How does a small protein settle onto a surface that is both positively charged and greasy? The target here, a 4'-phosphopantetheinyl transferase domain-containing protein from Umbelopsis, offered a largely helical site where arginines and lysines surrounded aliphatic and aromatic side chains and a glutamate. The starting design was a 66-residue minibinder. Every structure and binding outcome below came from computational prediction, and none was measured.

Target sequence: MLLGIGVDIVHLPRIAKILTRRQNNCHLLCRRILSSKEQADFQARFPNAVKSNHTEADPNVVRFLATCWSIKEAMYKAMYPERKLTWKEVTVDRIAGGKPRAILAGQDKSIHTHISVSHDGDYAVAYAVIEKL

Starting binder sequence: VDYDDDESFRRAILSGEDEEDYDELENAGMFSSMGEFLDFLLNADPDNPEDRATLRRLRREIRRRR

The two are predicted to dock like this:
Amino acid sequence: MLLGIGVDIVHLPRIAKILTRRQNNCHLLCRRILSSKEQADFQARFPNAVKSNHTEADPNVVRFLATCWSIKEAMYKAMYPERKLTWKEVTVDRIAGGKPRAILAGQDKSIHTHISVSHDGDYAVAYAVIEKL
Amino acid sequence: VDYDDDESFRRAILSGEDEEDYDELENAGMFSSMGEFLDFLLNADPDNPEDRATLRRLRREIRRRR
């Protein structure tokens, strides 16, 4: 049974602006939208990003956060309004071959998620399809 | 939780100290998406009267729900 479909488009410069607008915004954004697993992965991959006083955002950090943001927003839209997902109950991960996967917290093994992300220029698009088998 | 001022409210909500308050406000229907709410919180300017008004409305919403 299809539970929903969601799509989100992120303009990468908007994420970059968030990261540079205030000194602690990278830390705050990570803390707010990333699950514990994702925060560990982020810290391992970008050990200087949270401590940084950079005037420019690292493009790889921007892409990482924009991808997480867009997937989680697409997931939210797919379940809304019947279930209002939170940022942290979705964990973005990769399966073999590098395909993104969104893991929804909880015990319900019948919920399956399908994610696709595309990039073109300054934009990233994420699709989420959520089904119950 | 009562907050002393708009900036301390914004920081506390963003820092995750009051995760229940964040979730409650996000679900209050004042924003069209998770991203819109978070974008507002991350970019709110304490010198902008419209941003201050929005922050005060969010603080009142927390009090009303208590």

The binder's third helix laid Met34, Leu38 and Leu42 against the target, while its Glu7 and Asp39 paired with target Arg22 and Arg14. Each design made a single swap in the running best, initially this starting sequence.

The first design changed binder alanine 44 to lysine, in the loop after the third helix. Against the target, this form was predicted to perform worse than the running best. The backbone of Ala44 had hydrogen-bonded to target Arg22, whereas Lys44 only grazed Arg31 and Arg32, with the binder docked differently. Nearby arginines may have repelled the added positive charge.

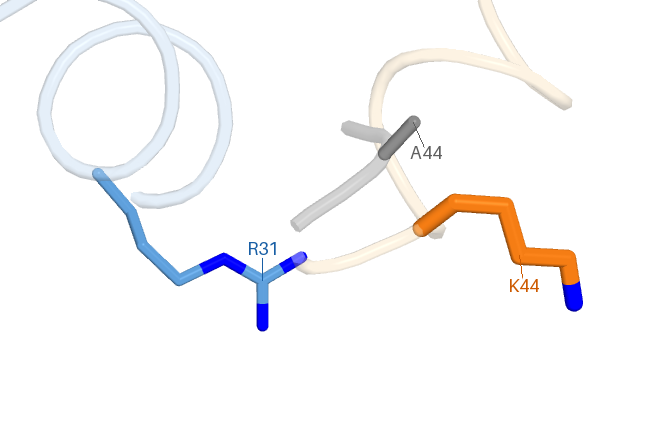
Alanine 44 to lysine near target Arg31, with the old binder laid onto the new pose; close-ups show the old side chain gray, the new one orange and target residues blue. Each close-up shows one of several predicted models, with close polar atoms joined by dashes; the discussion ignores those that don't recur across predictions.

Next came glutamate 26 to aspartate, in the binder's second helix. The resulting complex was likely looser than with the running best. Glu26 had brushed target Trp87, and the shorter Asp26 made no lasting contact. So faint a contact explained little, though aspartate is also a poorer helix former.

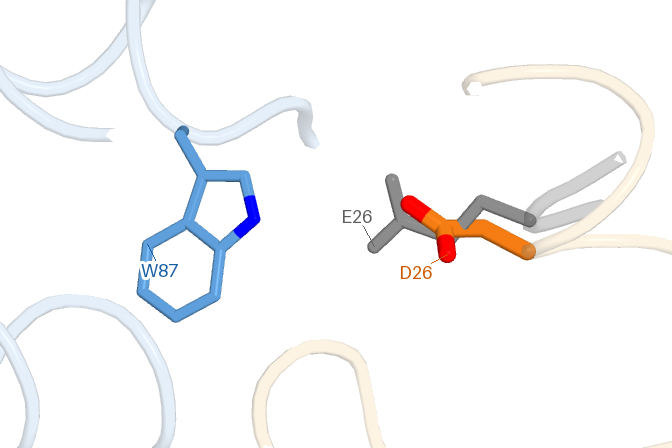
Glutamate 26 to aspartate, with target Trp87.

With methionine 34 to arginine, in the third helix, the binder likely ranked above the running best. Met34 had nestled among target Lys72, Glu73, Tyr76, Thr86 and Trp87. Arg34 still lay against Glu73, Tyr76 and Trp87, but added a salt bridge to Glu73 and hydrogen bonds to the backbone of Lys72 and Leu85. Its long stem and charged tip apparently suited a pocket with aromatic walls and oxygen partners.

Elsewhere, binder Glu19 gained a salt bridge to target Arg32, while some contacts disappeared, including the hydrogen bond from binder Tyr22 to Trp87. This design became the running best.

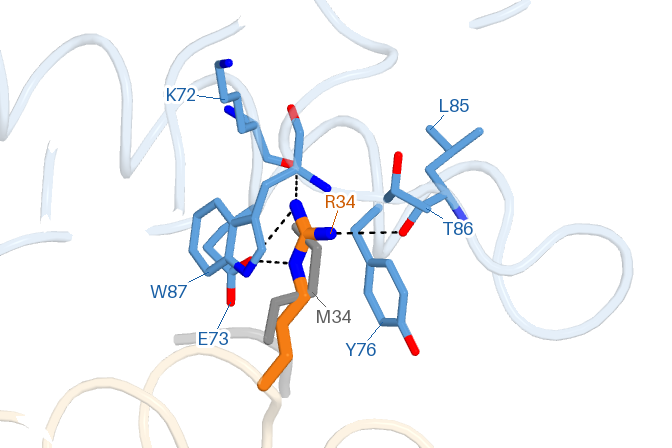
Methionine 34 to arginine, with target Lys72, Glu73, Tyr76, Leu85, Thr86 and Trp87.

The sequence containing proline 46 to valine, in the loop after the third helix, was predicted to bind far more loosely. Pro46 had only skimmed target Arg22, yet the variant could not be placed reliably on the target. The old contact did not account for so large an effect.

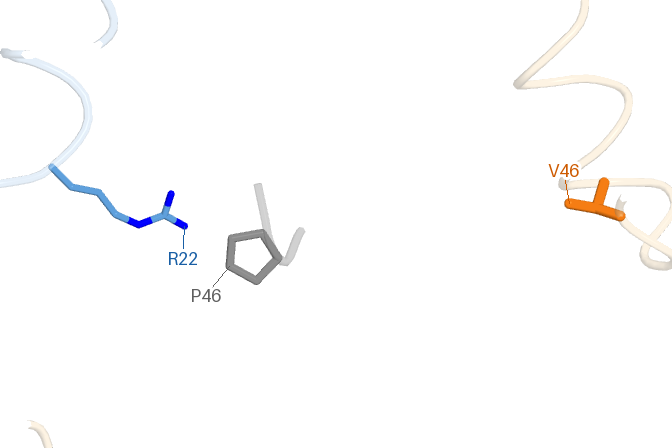
Proline 46 to valine, laid onto the earlier pose, with target Arg22.

Changing binder arginine 34 to glutamine gave a form expected to perform worse than the running best. Gln34 still rested on target Tyr76 and Trp87, but lost the Glu73 salt bridge and the hydrogen bonds to the target backbone. Since methionine had also ranked below arginine, the pocket seemed to reward reach and positive charge beyond packing alone.

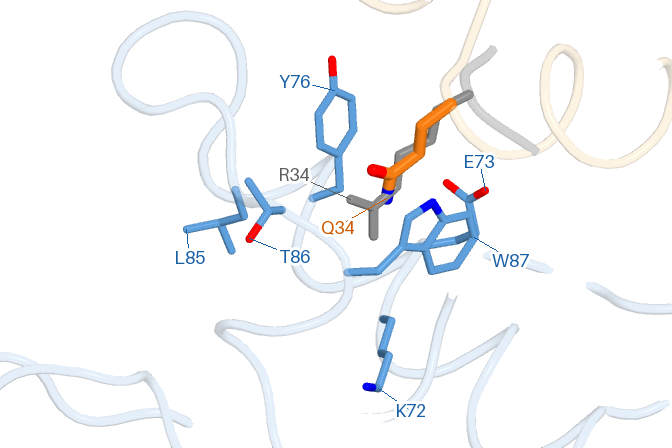
Arginine 34 to glutamine, with target Lys72, Glu73, Tyr76, Leu85, Thr86 and Trp87.

Glutamate 26 to aspartate was then tried in the binder carrying Arg34, and the complex was likely far looser than with the running best. In this background Glu26 had hydrogen-bonded to target Trp87; with Asp26, no dependable binding arrangement emerged. Shorter reach or a less stable helix could have contributed in both tests of this swap.

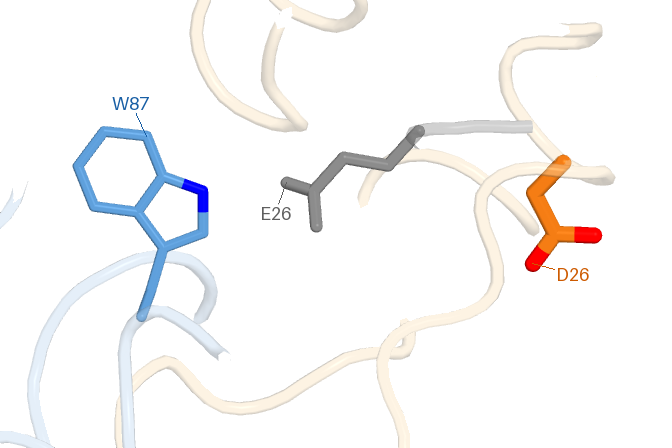
Glutamate 26 to aspartate, laid onto the earlier pose, with target Trp87.

With tyrosine 22 to aspartate, in the second helix, the binder likely ranked far below the running best. Tyr22 had leaned against target Arg32, and the variant's placement was uncertain. An acid might seem a natural partner for arginine, but an aromatic ring offers a broad face that little aspartate presumably could not replace.

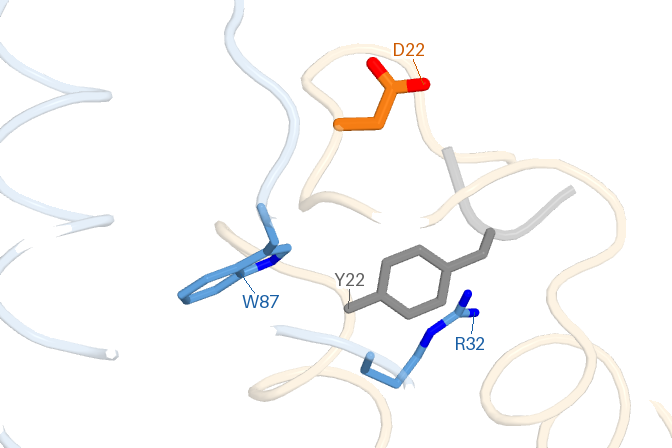
Tyrosine 22 to aspartate, laid onto the earlier pose, with target Arg32 and Trp87.

The sequence containing glutamate 7 to asparagine, in the first helix, bound with about the same predicted tightness and was not kept. Glu7 had formed a salt bridge with target Arg22, while Asn7 found no regular partner. That ion pair evidently added little, as is common when water competes for the charges.

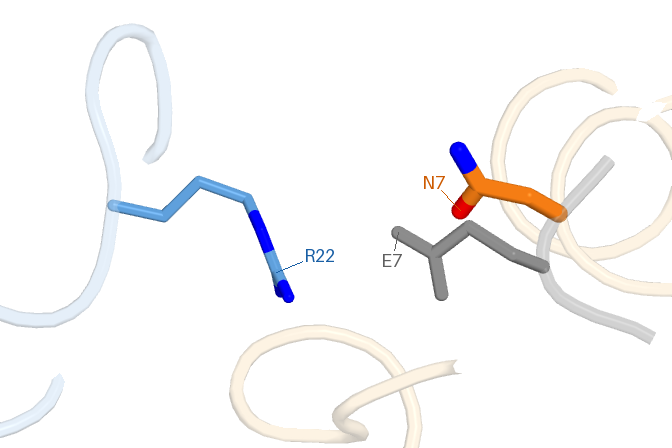
Glutamate 7 to asparagine, with target Arg22.

Swapping binder aspartate 45 to tyrosine, in the loop after the third helix, gave a form predicted to perform far worse than the running best. Asp45 had lain at the fringe of target Arg21, and the variant had no trustworthy docking position. The swap removed a negative charge near arginine and added bulk, either of which might have mattered.

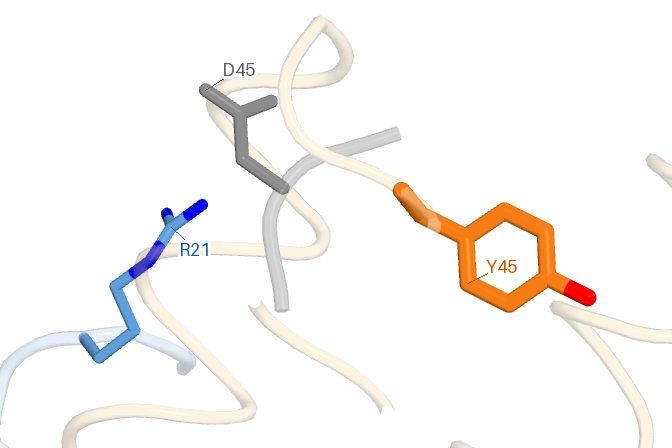
Aspartate 45 to tyrosine, laid onto the earlier pose, with target Arg21.

The complex with the binder bearing asparagine 43 to serine, at the end of the third helix, was likely far looser. Asn43 had made a backbone hydrogen bond to target Arg21, and the serine variant could not be positioned with confidence. Serine has the same backbone groups, so asparagine may have mattered by shaping the end of the helix.

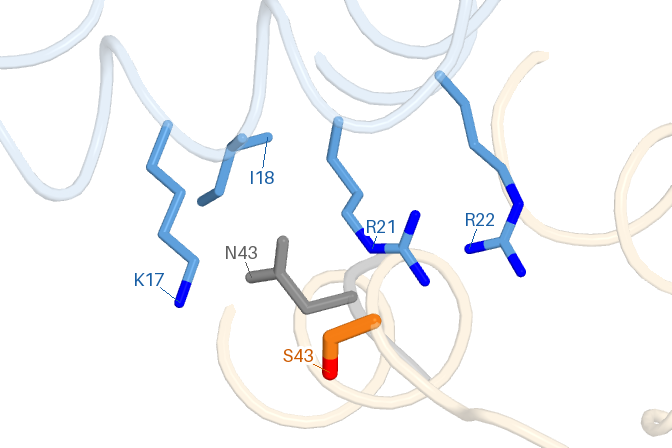
Asparagine 43 to serine, laid onto the earlier pose, with target Lys17, Ile18, Arg21 and Arg22.

With serine 33 to glycine, just before the third helix, the binder likely ranked below the running best. Ser33 had lightly touched target Glu73. Gly33 did not, and the salt bridge between binder Asp39 and target Arg14 also vanished. Serine often caps the start of a helix, so flexible glycine may have loosened this one.

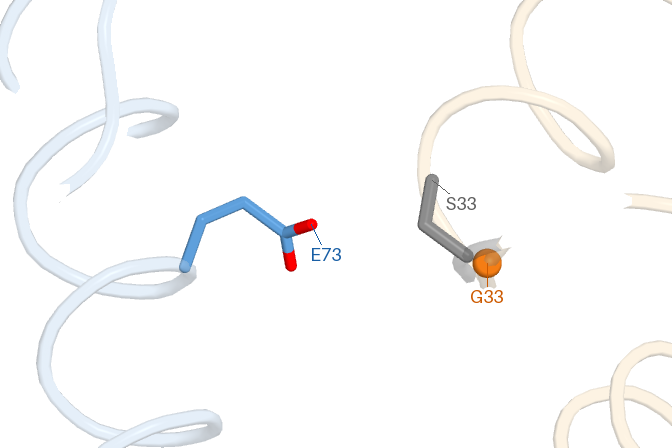
Serine 33 to glycine, with target Glu73.

The sequence containing aspartate 45 to tryptophan was predicted to bind far more loosely. The light contact of Asp45 with target Arg21 again gave way to an unreliable placement. As with tyrosine, a large neutral ring seemed a poor substitute for a small acid, although charge and size were never tested separately.

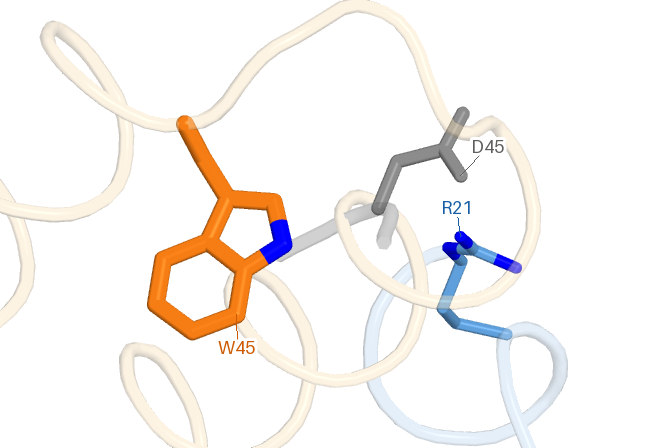
Aspartate 45 to tryptophan, laid onto the earlier pose, with target Arg21.

Changing aspartate 21 to leucine, in the binder's second helix, gave a form expected to perform better than the running best. Neither residue made sustained contact with the target, so the interface offered no direct explanation. Leucine favors helices more than aspartate does and may have steadied the one carrying Tyr22. Leu21 joined Arg34 in the running best.

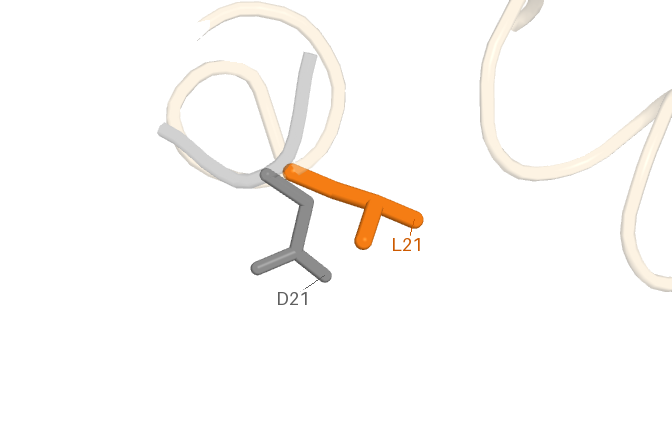
Aspartate 21 to leucine, with no target residue close enough to draw.

The complex with the binder bearing tyrosine 22 to histidine was likely far looser than with the running best. His22 lay against target Arg32 just as Tyr22 had, so the contacts alone did not explain the drop. The smaller, more polar ring may have made a weaker partner.

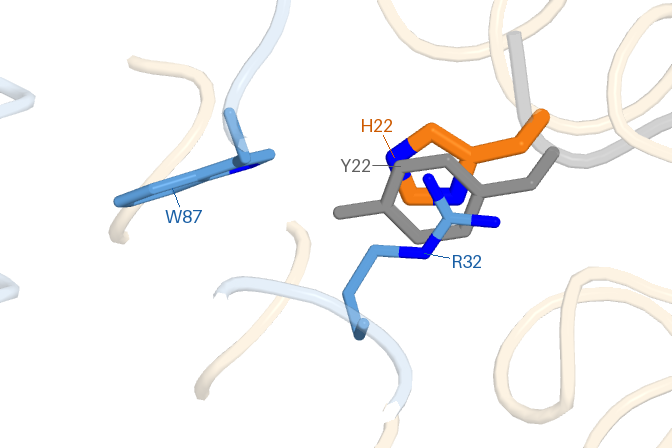
Tyrosine 22 to histidine, with target Arg32 and Trp87.

With aspartate 39 to glutamate, in the third helix, the binder likely ranked above the running best. Glu39 kept the salt bridge that Asp39 had made with target Arg14, and also packed against Arg14 and Ile18. The extra methylene apparently bought nonpolar contact without sacrificing charge. Binder Glu26 and Leu38 lost their contacts with target Trp87, suggesting that these were dispensable here. Glu39 was carried forward.

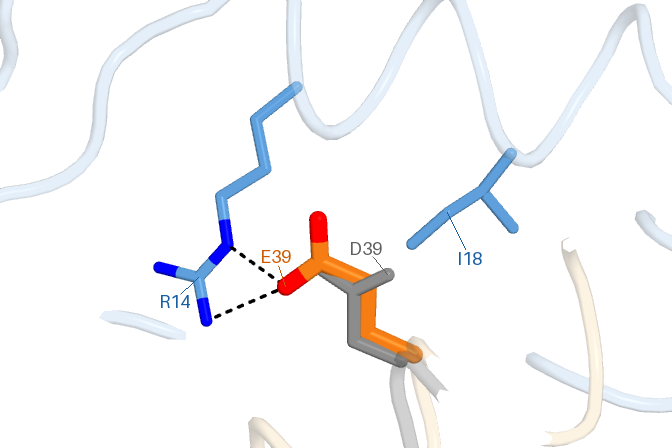
Aspartate 39 to glutamate, with target Arg14 and Ile18.

Tyrosine 22 to histidine, repeated in the binder carrying Glu39, gave a sequence predicted to bind more loosely. The contact with target Arg32 again survived. Binder Leu38 and Asn43 gained packing against Trp87 and Arg21, but Leu42 and Ala44 lost backbone hydrogen bonds to Arg22 and Arg21, respectively. The penalty was milder than before but pointed the same way.

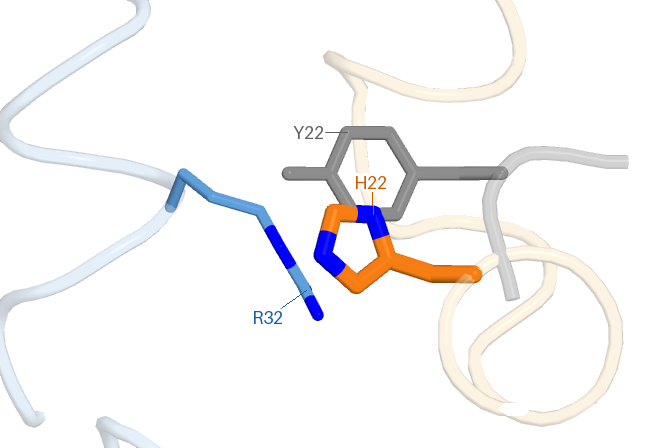
Tyrosine 22 to histidine, with target Arg32.

Swapping tyrosine 22 to lysine gave a form predicted to perform worse than the running best. Lys22 still lay against target Arg32, but brought like charges together. Binder Leu38 and Asn43 again gained packing, while Leu14 lost its packing on target Leu28, Glu39 its packing on Arg14, and Leu42 its backbone hydrogen bond to Arg22. Repulsion may have contributed, but what every replacement here shared was the loss of tyrosine's broad ring.

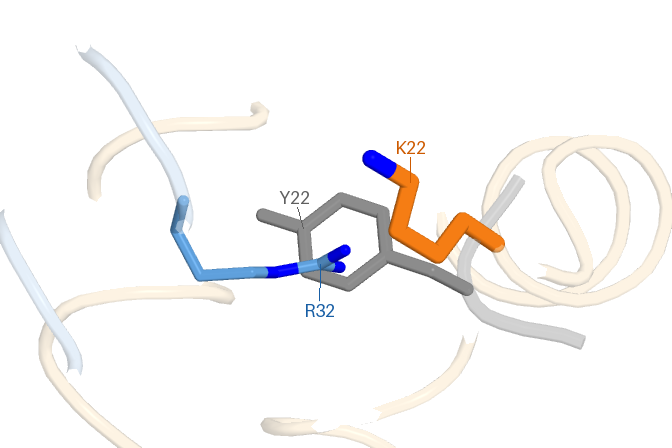
Tyrosine 22 to lysine near target Arg32, with the old binder laid onto the new pose.

The complex with the binder bearing proline 46 to leucine was likely no different from the running best, which stayed in place. Pro46 had grazed target Arg21 and Arg22, and Leu46 grazed only Arg22. Binder Glu19 gained salt bridges to Arg31 and Arg32 without evident benefit. Proline therefore seemed replaceable in this background, and the contacts left the earlier valine result unexplained.

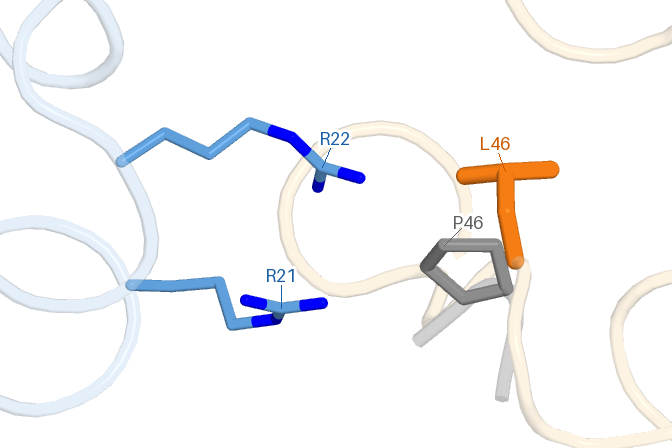
Proline 46 to leucine, with target Arg21 and Arg22.

The best design overall combined methionine 34 to arginine, aspartate 21 to leucine and aspartate 39 to glutamate. It was predicted to bind far better than the start, with a confidently modelled interface.

Final binder sequence: VDYDDDESFRRAILSGEDEELYDELENAGMFSSRGEFLEFLLNADPDNPEDRATLRRLRREIRRRR

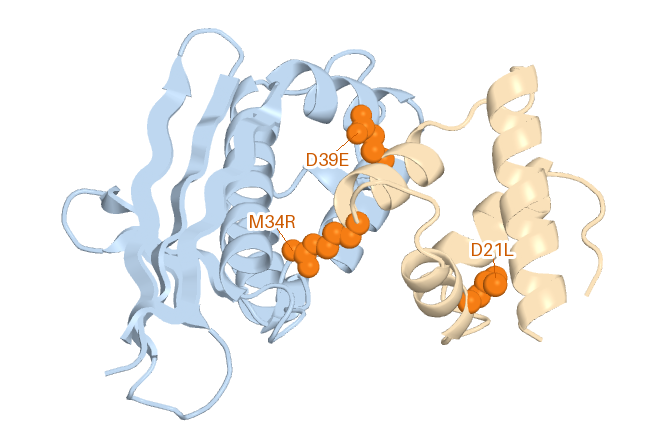
The whole final complex, with the target pale blue, the binder pale orange and side chains that differ from the start as orange spheres.

For this target, the predictions favored an arginine at binder position 34, reaching past target Tyr76 and Trp87 to Glu73, and a glutamate at 39, pairing with Arg14 while covering Ile18. They preferred tyrosine at binder position 22 against target Arg32, and leucine over aspartate at 21, away from the interface. Binder Leu14, Leu38 and Leu42, never varied, supplied nonpolar packing around target Leu28, Trp69 and Ile18. Binder residues 42 to 44 made backbone hydrogen bonds with target Arg21 and Arg22, and Asp45 ended in a salt bridge with Arg21.

The predictions argued against lysine at binder positions 22 and 44, bulky aromatics at 45, valine at 46, and shortening Glu26, Ser33 or Asn43. Extra salt bridges alone did not guarantee a gain. The favored charged side chains were those long enough to meet an opposite charge while also packing against the target.